User: A lysine on one helix of this target, a DUF1476 domain-containing protein from the Rhizobium/Agrobacterium group, meets both an aspartate and the backbone of an antibody loop. How do edits to that antibody's Fv change the interface?

Target: MTIYDEREKMAEQQYVMQIEKAFRVRARRDRLLANWMATLLGRDIERCLEEIIETDFSRGEEGILKKLEHDIGVLGLSDAHDLIREKMHKYLADAVREVEASIGQ

Starting Fv: VH: EVQLVQSGAEVKKPGSSVKVSCKASGGSIKNLVISWVRQAPGQGLEWMGGIIVFPGSANYAQKFQGRVTITADESTSTAYMELSSLRSEDTAVYYCARLLYGYPDDLDSWGQGTLVTVSS VL: NFMLTQPHSVSESPGKTVTISCTRSSGSIKNFLYYWYQQRPGSAPTTVIYRGNKRPSGVPDRFSGSIDSSSNSASLTISGLKTEDEADYYCQSVDLSLDIDVFGGGTKLTVL

In silico complex, binder last:
């Protein structure tokens, strides 16, 4: 194994770690959203998570926003769109912090 | 049907800390928000903070930021509130409460209250 | 951030109707959740109204809640007032954006 082979292997490991981090962040964010919605609406957390993950996979960020706006509609708030966007942003930031903390352990 | 049972009364000296427990029974605590509310003698209710039990995300009233720590242990269905640097003005009854934000939930629960007396 | 202002006391005769106001200092009343609690001396509070106008199971329908955008306030109305309604009443608002709660100062209801 040459010095060049070792450098290439290190670069590949860094790339895989970045991809893995991104998936872990997205999964953690979705769980934080599910916990919030389930607590707020008195629903089962795991069912909320399954619905959010399915929506995230099929329609991405815009899909999650529309789903959560619909689900929270039972509360009758006039600015649910802005609330949901704020929470999605907040929980993404929280997820980044939590995943980075677990990686640096 | 969730019932909240708090730890017993405490007498504390100024400058010390107190940690009050709030144990839920009769149901799952996993999806609950547990709030901590205090009431000084002859005074109104004052929200101190709350926690979403899972994953343990806590928020605090600005007045108590830096002095209060709220935690939860899902495995024992118990929430905790710790208040540090106690002063005589912290003498109060401390309540934990399952305050219902969602629909439909037809049972709201308050703990029985824990009297904390701060005196020298 | 914001305060909830209630009258310190109200009084009314049995059988009559009383309204207790809860005025929000900032932010539109419609953008937040509101709750009302009854507290008798020596007892923990109990919920009489949740999410602005809904009653928990076991709360009489003579208790009602409403909001008014023009005065930026929530109100608790008790009709057919009974002596057992004599208690302290607290409004509460939940800010779902900041994840904080605020209680009003409380209103002592006297039934004469």
């Amino acid at each position: 194994m040459t010095i060049y082979d070792e450098r290439e292997k290190m670069a590949e490991q860094q790339y895989v770690m970045q991809i893995e981090k991104a998936f872990r962040v997205r999964a953690r964010r979705d769980r934080l959203l599910a916990n919030w919605m389930a607590t707020l609406l008195g629903r089962d957390i795991e069912r909320c998570l399954e619905e959010i993950i399915e929506t995230d996979f099929s329609r991405g960020e815009e899909g999650i926003l529309k789903k959560l706006e619909h689900d929270i509609g039972v509360l009758g708030l006039s600015d649910a769109h802005d609330l949901i966007r704020e929470k999605m942003h907040k929980y993404l930031a929280d997820a980044v912090r939590e995943v980075e903390a677990s990686i640096g352990q | 049907e969730v019932q909240l049972v708090q730890s017993g009364a405490e007498v504390k000296k100024p400058g010390s800390s107190v940690k009050v427990s709030c144990k839920a029974s009769g149901g799952s605590i996993k999806n609950l928000v547990i709030s901590w509310v205090r009431q000084a003698p002859g005074q109104g209710l004052e929200w101190m903070g709350g926690i979403i039990v899972f994953p343990g995300s806590a928020n605090y009233a600005q007045k108590f930021q830096g002095r209060v720590t709220i935690t939860a242990d899902e495995s024992t269905s118990t929430a905790y509130m710790e208040l540090s640097s106690l002063r005589s003005e912290d003498t109060a009854v401390y309540y934990c409460a399952r305050l219902l934000y969602g629909y439909p939930d037809d049972l709201d629960s308050w703990g029985q209250g824990t009297l904390v007396t701060v005196s020298s | 951030n914001f305060m909830l202002t209630q009258p310190h006391s109200v009084s009314e005769s049995p059988g009559k109707t009383v309204t207790i106001s809860c005025t929000r200092s900032s932010g539109s009343i419609k953008n937040f959740l509101y709750y009302w609690y009854q507290q008798r001396p020596g007892s923990a509070p109990t919920t009489v109204i949740y999410r602005g106008n809904k009653r928990p199971s076991g709360v009489p329908d003579r208790f009602s809640g409403s909001i008014d955008s023009s005065s930026n306030s929530a109100s608790l109305t008790i009709s057919g007032l009974k002596t057992e309604d004599e208690a302290d009443y607290y409004c509460q608002s939940v800010d779902l954006s900041l994840d904080i709660d605020v209680f009003g100062g409380g209103t002592k209801l006297t039934v004469l």

Advisor: Every structure and binding effect here is a computed prediction, with no laboratory measurement behind it. That lysine is K87. Antibody residues carry HC or LC, for heavy or light chain, and are numbered sequentially along each; unprefixed residues are the target's. Each design is built from and compared with the parent sequence, the best one so far.

User: Were the binder to carry LC D99N, how would it fare?

Advisor: Likely worse than the parent sequence. LC D99, in CDR-L3, forms the salt bridge with K87. Asparagine has a similar shape but no charge, which may explain the loss, although this design cannot be placed reliably on the target.

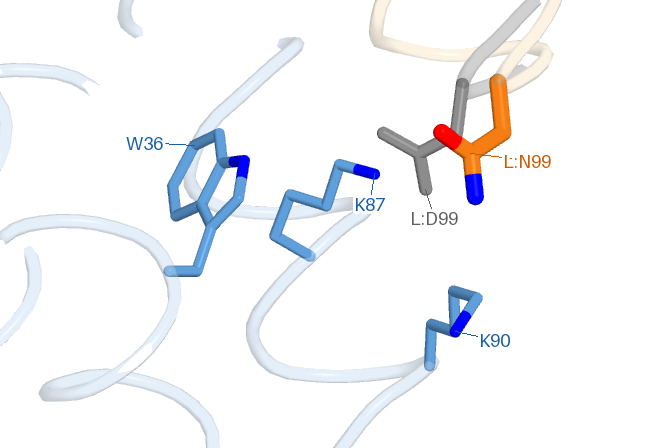
LC D99N is overlaid on the parent's pose near target W36, K87 and K90, with the old side chain gray, the new one orange and target residues blue. The close-ups each come from a single predicted structure, whose polar contacts are dashed; the text counts only contacts that most of the models share.

User: Would HC N31Y help or hurt the interaction?

Advisor: Hurt, by prediction. HC N31, in CDR-H1, hydrogen-bonds to the R43 backbone and rests against I45. A tyrosine ring may be too bulky for that role, but its position is uncertain.

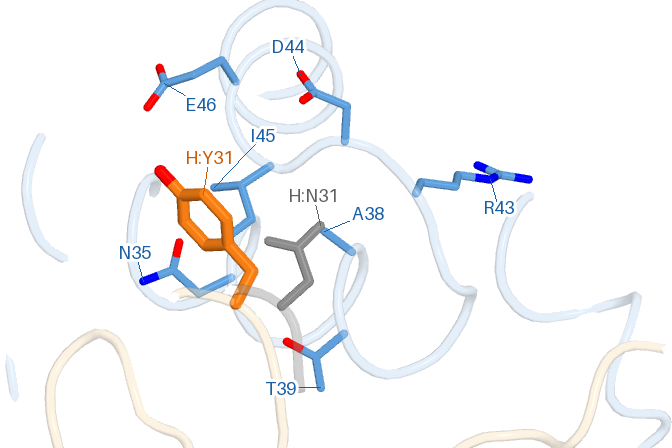
HC N31Y is overlaid on the parent's pose near target N35, R43 and I45.

User: What happens to binding if we go with HC I52E and HC F54L?

Advisor: It is predicted to improve, and this becomes the parent sequence. In CDR-H2, HC I52 lies against T39, whereas the glutamate makes a salt bridge with K90 and both hydrogen-bonds to and leans on Y91. HC L54 keeps the phenylalanine's contact with N35 and adds the hydrophobic L32. The binder shifts, and LC L33 leaves L77. Both edits look chemically suitable, but neither can be credited alone.

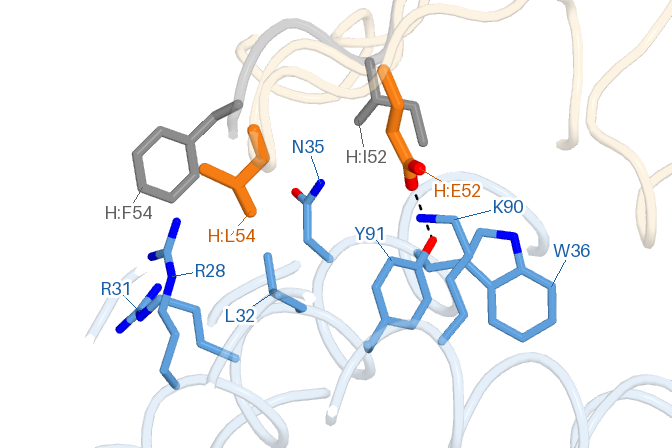
HC I52E and HC F54L appear near target L32, N35, K90 and Y91, with the old binder overlaid on the new pose.

User: How would HC Y101F change engagement with the target?

Advisor: It leaves modelled engagement about the same, so the parent sequence stays. HC Y101, in CDR-H3, sits against T39 and L40, while phenylalanine only grazes them. The hydroxyl apparently contributes little.

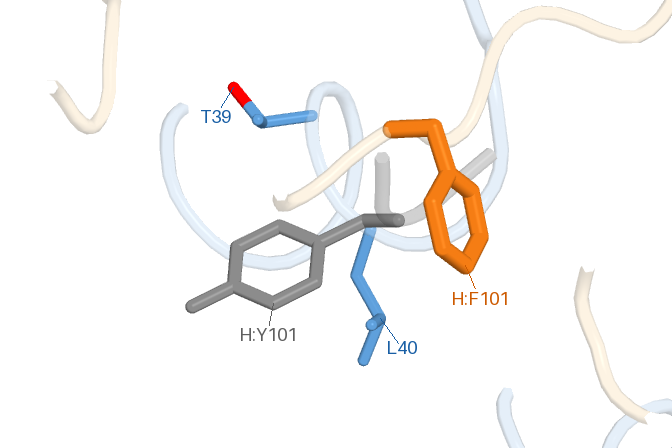
HC Y101F is shown beside target T39 and L40.

User: Is HC E52I with HC S57H a gain, a loss or neutral?

Advisor: A predicted loss. Restoring isoleucine removes the K90 and Y91 contacts. HC S57, also in CDR-H2, only brushes K90 and D94, while histidine meets L32 and D94 and hydrogen-bonds to E98. HC L54 trades its packing for a backbone hydrogen bond to N35. The new contacts seem not to repay those lost, though either edit could be responsible.

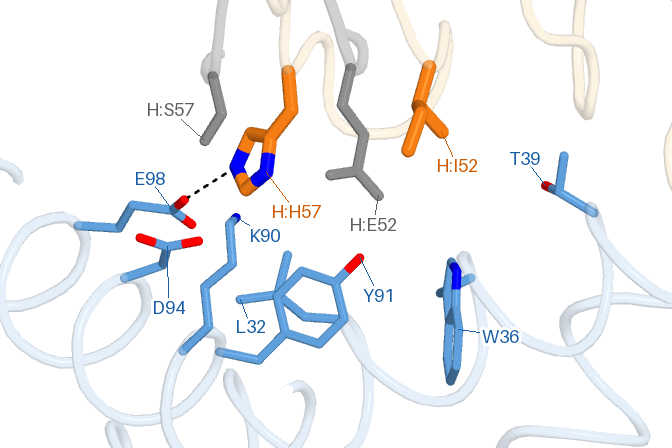
HC E52I and HC S57H are shown with target L32, K90, Y91, D94 and E98.

User: How would a binder carrying HC Y101K and LC L96D fare?

Advisor: Likely far worse than the parent sequence. HC Y101 covers T39 and L40, while LC L96, in CDR-L3, nestles against L40 and L83 and bonds to K87 through its backbone. No dependable arrangement emerges for this design. Burying charges against leucines is probably costly, but the two effects cannot be separated.

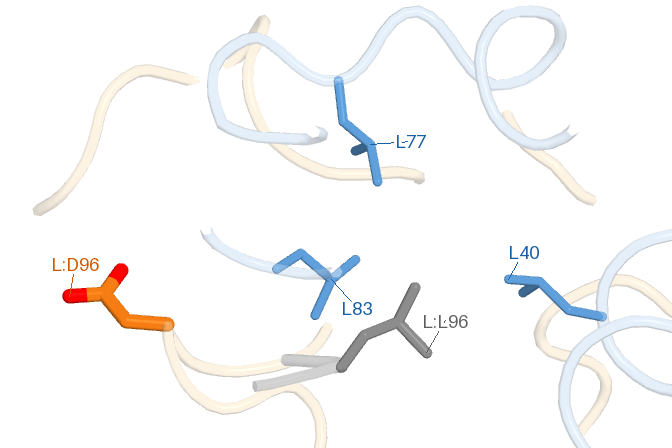
LC L96D is overlaid on the parent's pose near target L40, L77 and L83.

User: Would HC P55S with HC L99A help or hurt?

Advisor: Hurt badly, the prediction says. HC P55, in CDR-H2, rests on L32 and D94, while HC L99, in CDR-H3, has no lasting target contact. The new pose is too uncertain to explain the result. Either edit might loosen its loop, by removing proline's rigidity or leucine's internal support.

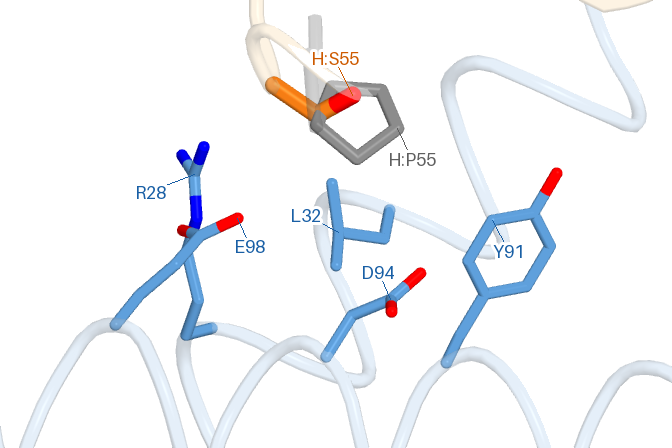
HC P55S is overlaid on the parent's pose near target L32, Y91 and D94.

User: What happens to binding with LC S97G?

Advisor: It is expected to weaken. LC S97, in CDR-L3, hydrogen-bonds to E86, whereas glycine offers a backbone bond to K87. LC L96 loses its own K87 bond but reaches W36 and L77, LC L98 meets W36, and HC E52 stops leaning on Y91. The serine hydroxyl may hold the loop in a more favorable arrangement.

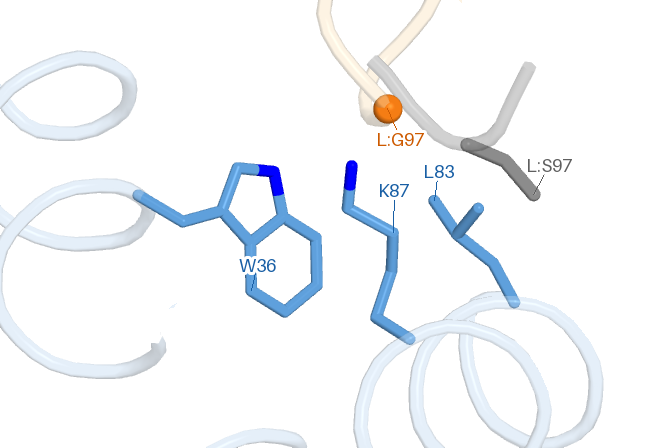
LC S97G appears near target W36, L83 and K87, with the old binder overlaid on the new pose.

User: How would HC Y103G change engagement?

Advisor: It strengthens predicted engagement and joins the parent sequence. HC Y103, in CDR-H3, only skims T39 and G42, and glycine skims just G42. These contacts do not explain the gain; perhaps shedding a little-used ring lets the loop settle.

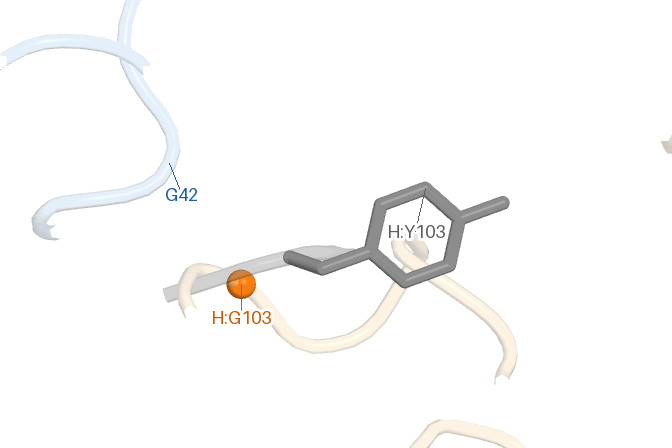
HC Y103G is shown beside target G42.

User: Label LC R51W as gain, loss or neutral.

Advisor: Neutral in the prediction, so the arginine stays. LC R51, in CDR-L2, lies against L75. Tryptophan spreads over L41, V74 and L75, and HC Y101 gains contact with L40, yet the wider hydrophobic coverage brings no clear benefit.

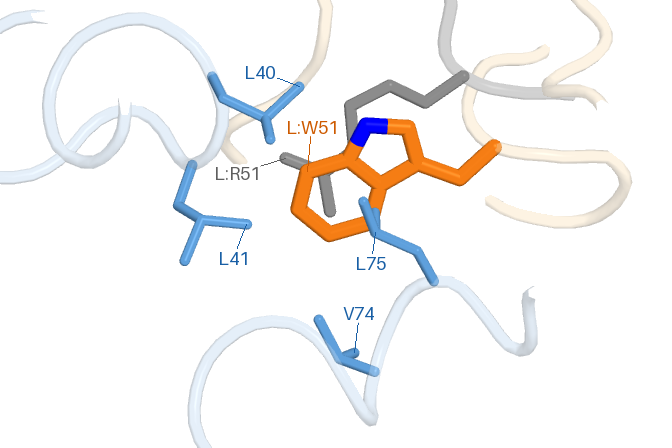
LC R51W is shown with target L40, L41, V74 and L75.

User: Were the binder to carry LC L96I, how would it compare?

Advisor: Likely worse than the parent sequence. Isoleucine keeps L40 and L83 and adds I72 and L77, but its backbone bond moves from K87 to W36. K87 picks up HC E52 and the LC S97 backbone. Meanwhile, LC S97 loses E86, LC L33 leaves L75, and HC N31 comes off N35. Branching closer to the backbone may disturb the loop enough to outweigh the added packing.

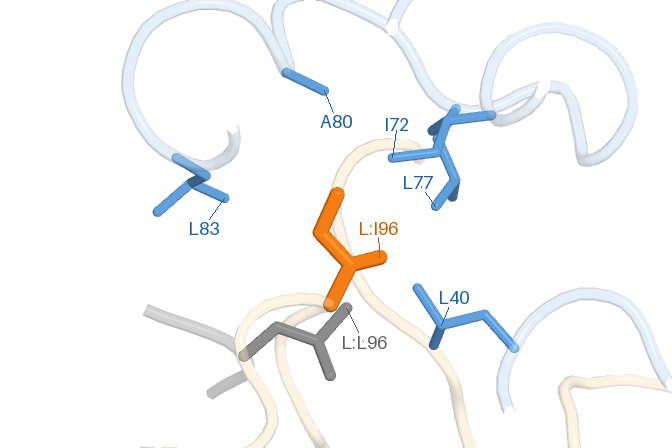
LC L96I is shown among target L40, I72, L77 and L83.

User: Would HC P55N help or hurt?

Advisor: Help, as modelled, and it enters the parent sequence. Proline simply rests against L32 and D94, while asparagine keeps L32 and hydrogen-bonds to D94. HC N31 gains a backbone bond to N35 and HC Y101 settles on T39, although HC E52 loses its K90 salt bridge. A neutral hydrogen-bond donor plausibly suits this acidic spot.

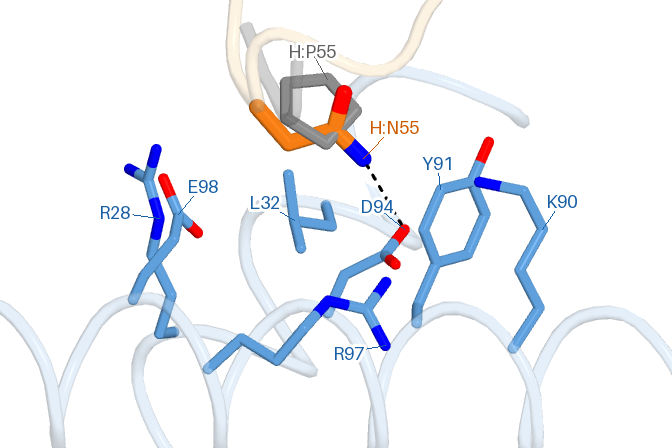
HC P55N is shown with target L32, K90, Y91 and D94.

User: What happens if we go with HC S57N and LC F32Y?

Advisor: Predicted binding is roughly unchanged, and neither edit is kept. HC S57 hardly reaches K90, while asparagine hydrogen-bonds to D94. At LC position 32, in CDR-L1, either ring only brushes L77. Another bond to D94 may add little when HC N55 already supplies one.

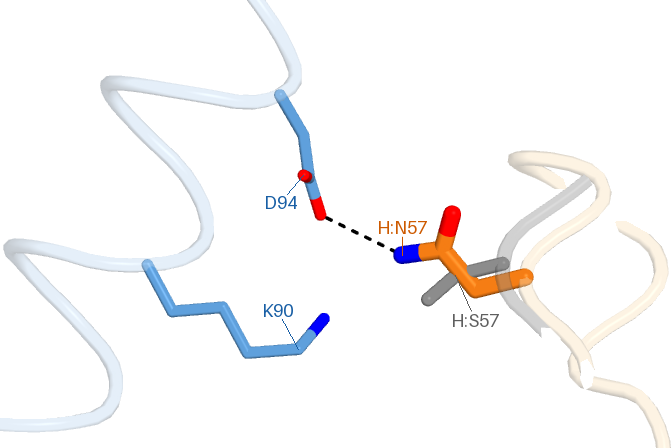
HC S57N is shown beside target K90 and D94.

User: How would LC D99N change engagement in the current parent sequence?

Advisor: It weakens computed engagement here too. The K87 salt bridge becomes a hydrogen bond, and LC K30 loses its backbone bond with S78. HC E52 and HC S57 gain bonds to K90, and HC G102 to the T39 backbone, without making up the difference. The same outcome in both backgrounds suggests that the charge matters.

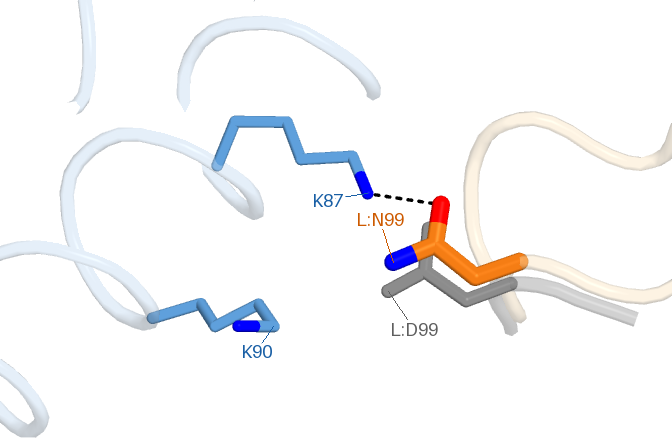
LC D99N is shown beside target K87 and K90.

User: Is HC L54I with LC L33Y a gain, a loss or neutral?

Advisor: A large predicted loss. HC I54 keeps the leucine's backbone bond to R28 and its contacts with L32 and N35, adding R31. LC Y33, in CDR-L1, meets L75 as leucine does. Elsewhere, HC N31 loses its bond to N35, LC K30 its bond to S78, and LC N31 its contact with D79. Either new shape could be unseating the neighboring residues.

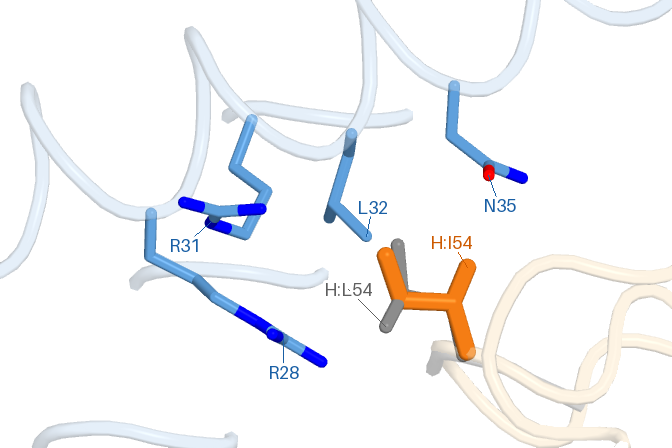
HC L54I is shown with target R28, R31, L32 and N35.

User: How would the binder fare with HC L54I and HC N55D?

Advisor: Likely far worse than the parent sequence. Isoleucine retains R28, L32 and N35, but HC N31 again loses its N35 bond. Aspartate keeps L32 and gains a salt bridge with K90, yet replaces the hydrogen bond to D94 with a negative charge near D94 and E98. Repulsion is plausible, though HC L54I, shared with the previous design, may also be responsible.

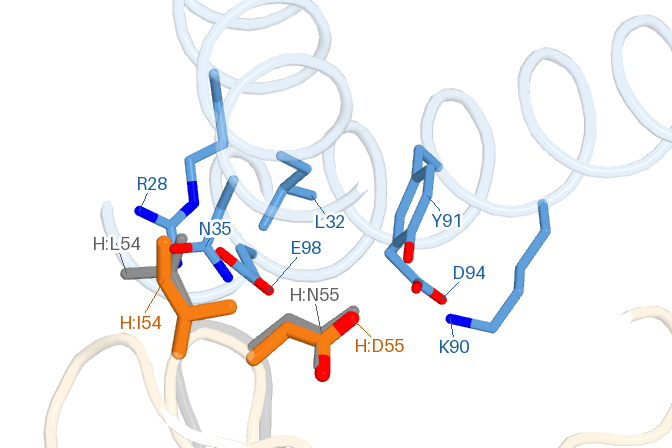
HC L54I and HC N55D are shown with target L32, N35, K90, D94 and E98.

User: Would HC S57Y help or hurt?

Advisor: It is predicted to hurt greatly. Serine only grazes K90, whereas tyrosine presses against D94, and LC K30 loses its backbone bond with S78. The ring may nudge the whole binder out of position. That would fit the results with histidine and the smaller asparagine here, though each comes with a second edit.

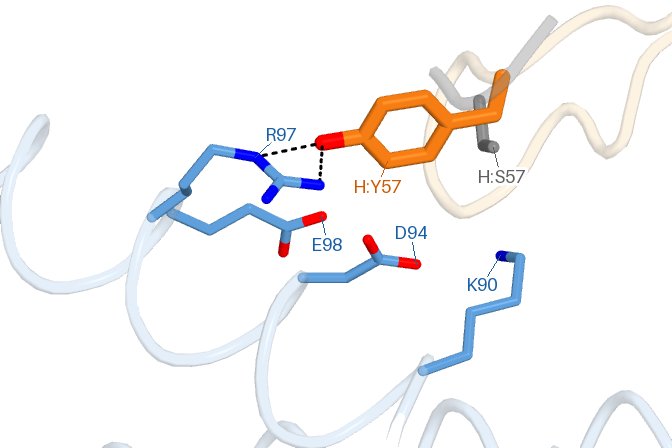
HC S57Y is shown with target K90, D94, R97 and E98.

User: Which design is best overall?

Advisor: The one carrying HC I52E, HC F54L, HC P55N and HC Y103G. It is predicted to bind far better than the start, with a confidently modelled interface.

Its sequence: VH: EVQLVQSGAEVKKPGSSVKVSCKASGGSIKNLVISWVRQAPGQGLEWMGGIEVLNGSANYAQKFQGRVTITADESTSTAYMELSSLRSEDTAVYYCARLLYGGPDDLDSWGQGTLVTVSS VL: NFMLTQPHSVSESPGKTVTISCTRSSGSIKNFLYYWYQQRPGSAPTTVIYRGNKRPSGVPDRFSGSIDSSSNSASLTISGLKTEDEADYYCQSVDLSLDIDVFGGGTKLTVL

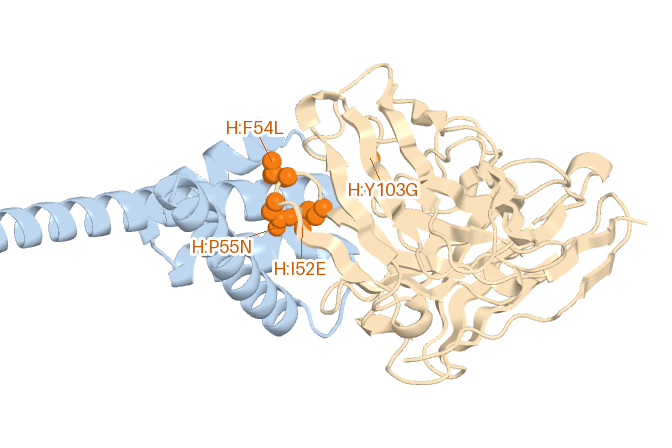
The whole complex shows the target in pale blue, the binder in pale orange and the side chains that differ from the start as orange spheres.

User: What does this target want from a binder?

Advisor: In CDR-L3, the predictions favor a negative charge at LC D99 for K87, a small hydroxyl at LC S97 for E86, and leucine at LC L96 against L40 and L83. CDR-L1 adds support, with LC K30 and LC N31 bonding to S78 and LC L33 covering L75.

In CDR-H2, they favor glutamate at HC E52 facing Y91, together with leucine at HC L54 against L32 and N35, and a neutral amide at HC N55 for D94. They also favor keeping the compact, polar HC N31 near N35 and I45, a small residue at HC position 57, and glycine over tyrosine at HC position 103. Either tyrosine or phenylalanine serves at HC position 101.

They argue against neutralizing LC D99, stripping the LC S97 side chain, swapping LC L96 even for isoleucine, or placing tyrosine at HC positions 31 or 57. Paired edits also cast doubt on charges beside L40, an acid facing D94, and HC L54I. Added contacts alone do not ensure better predicted binding, especially when they cost hydrogen bonds elsewhere.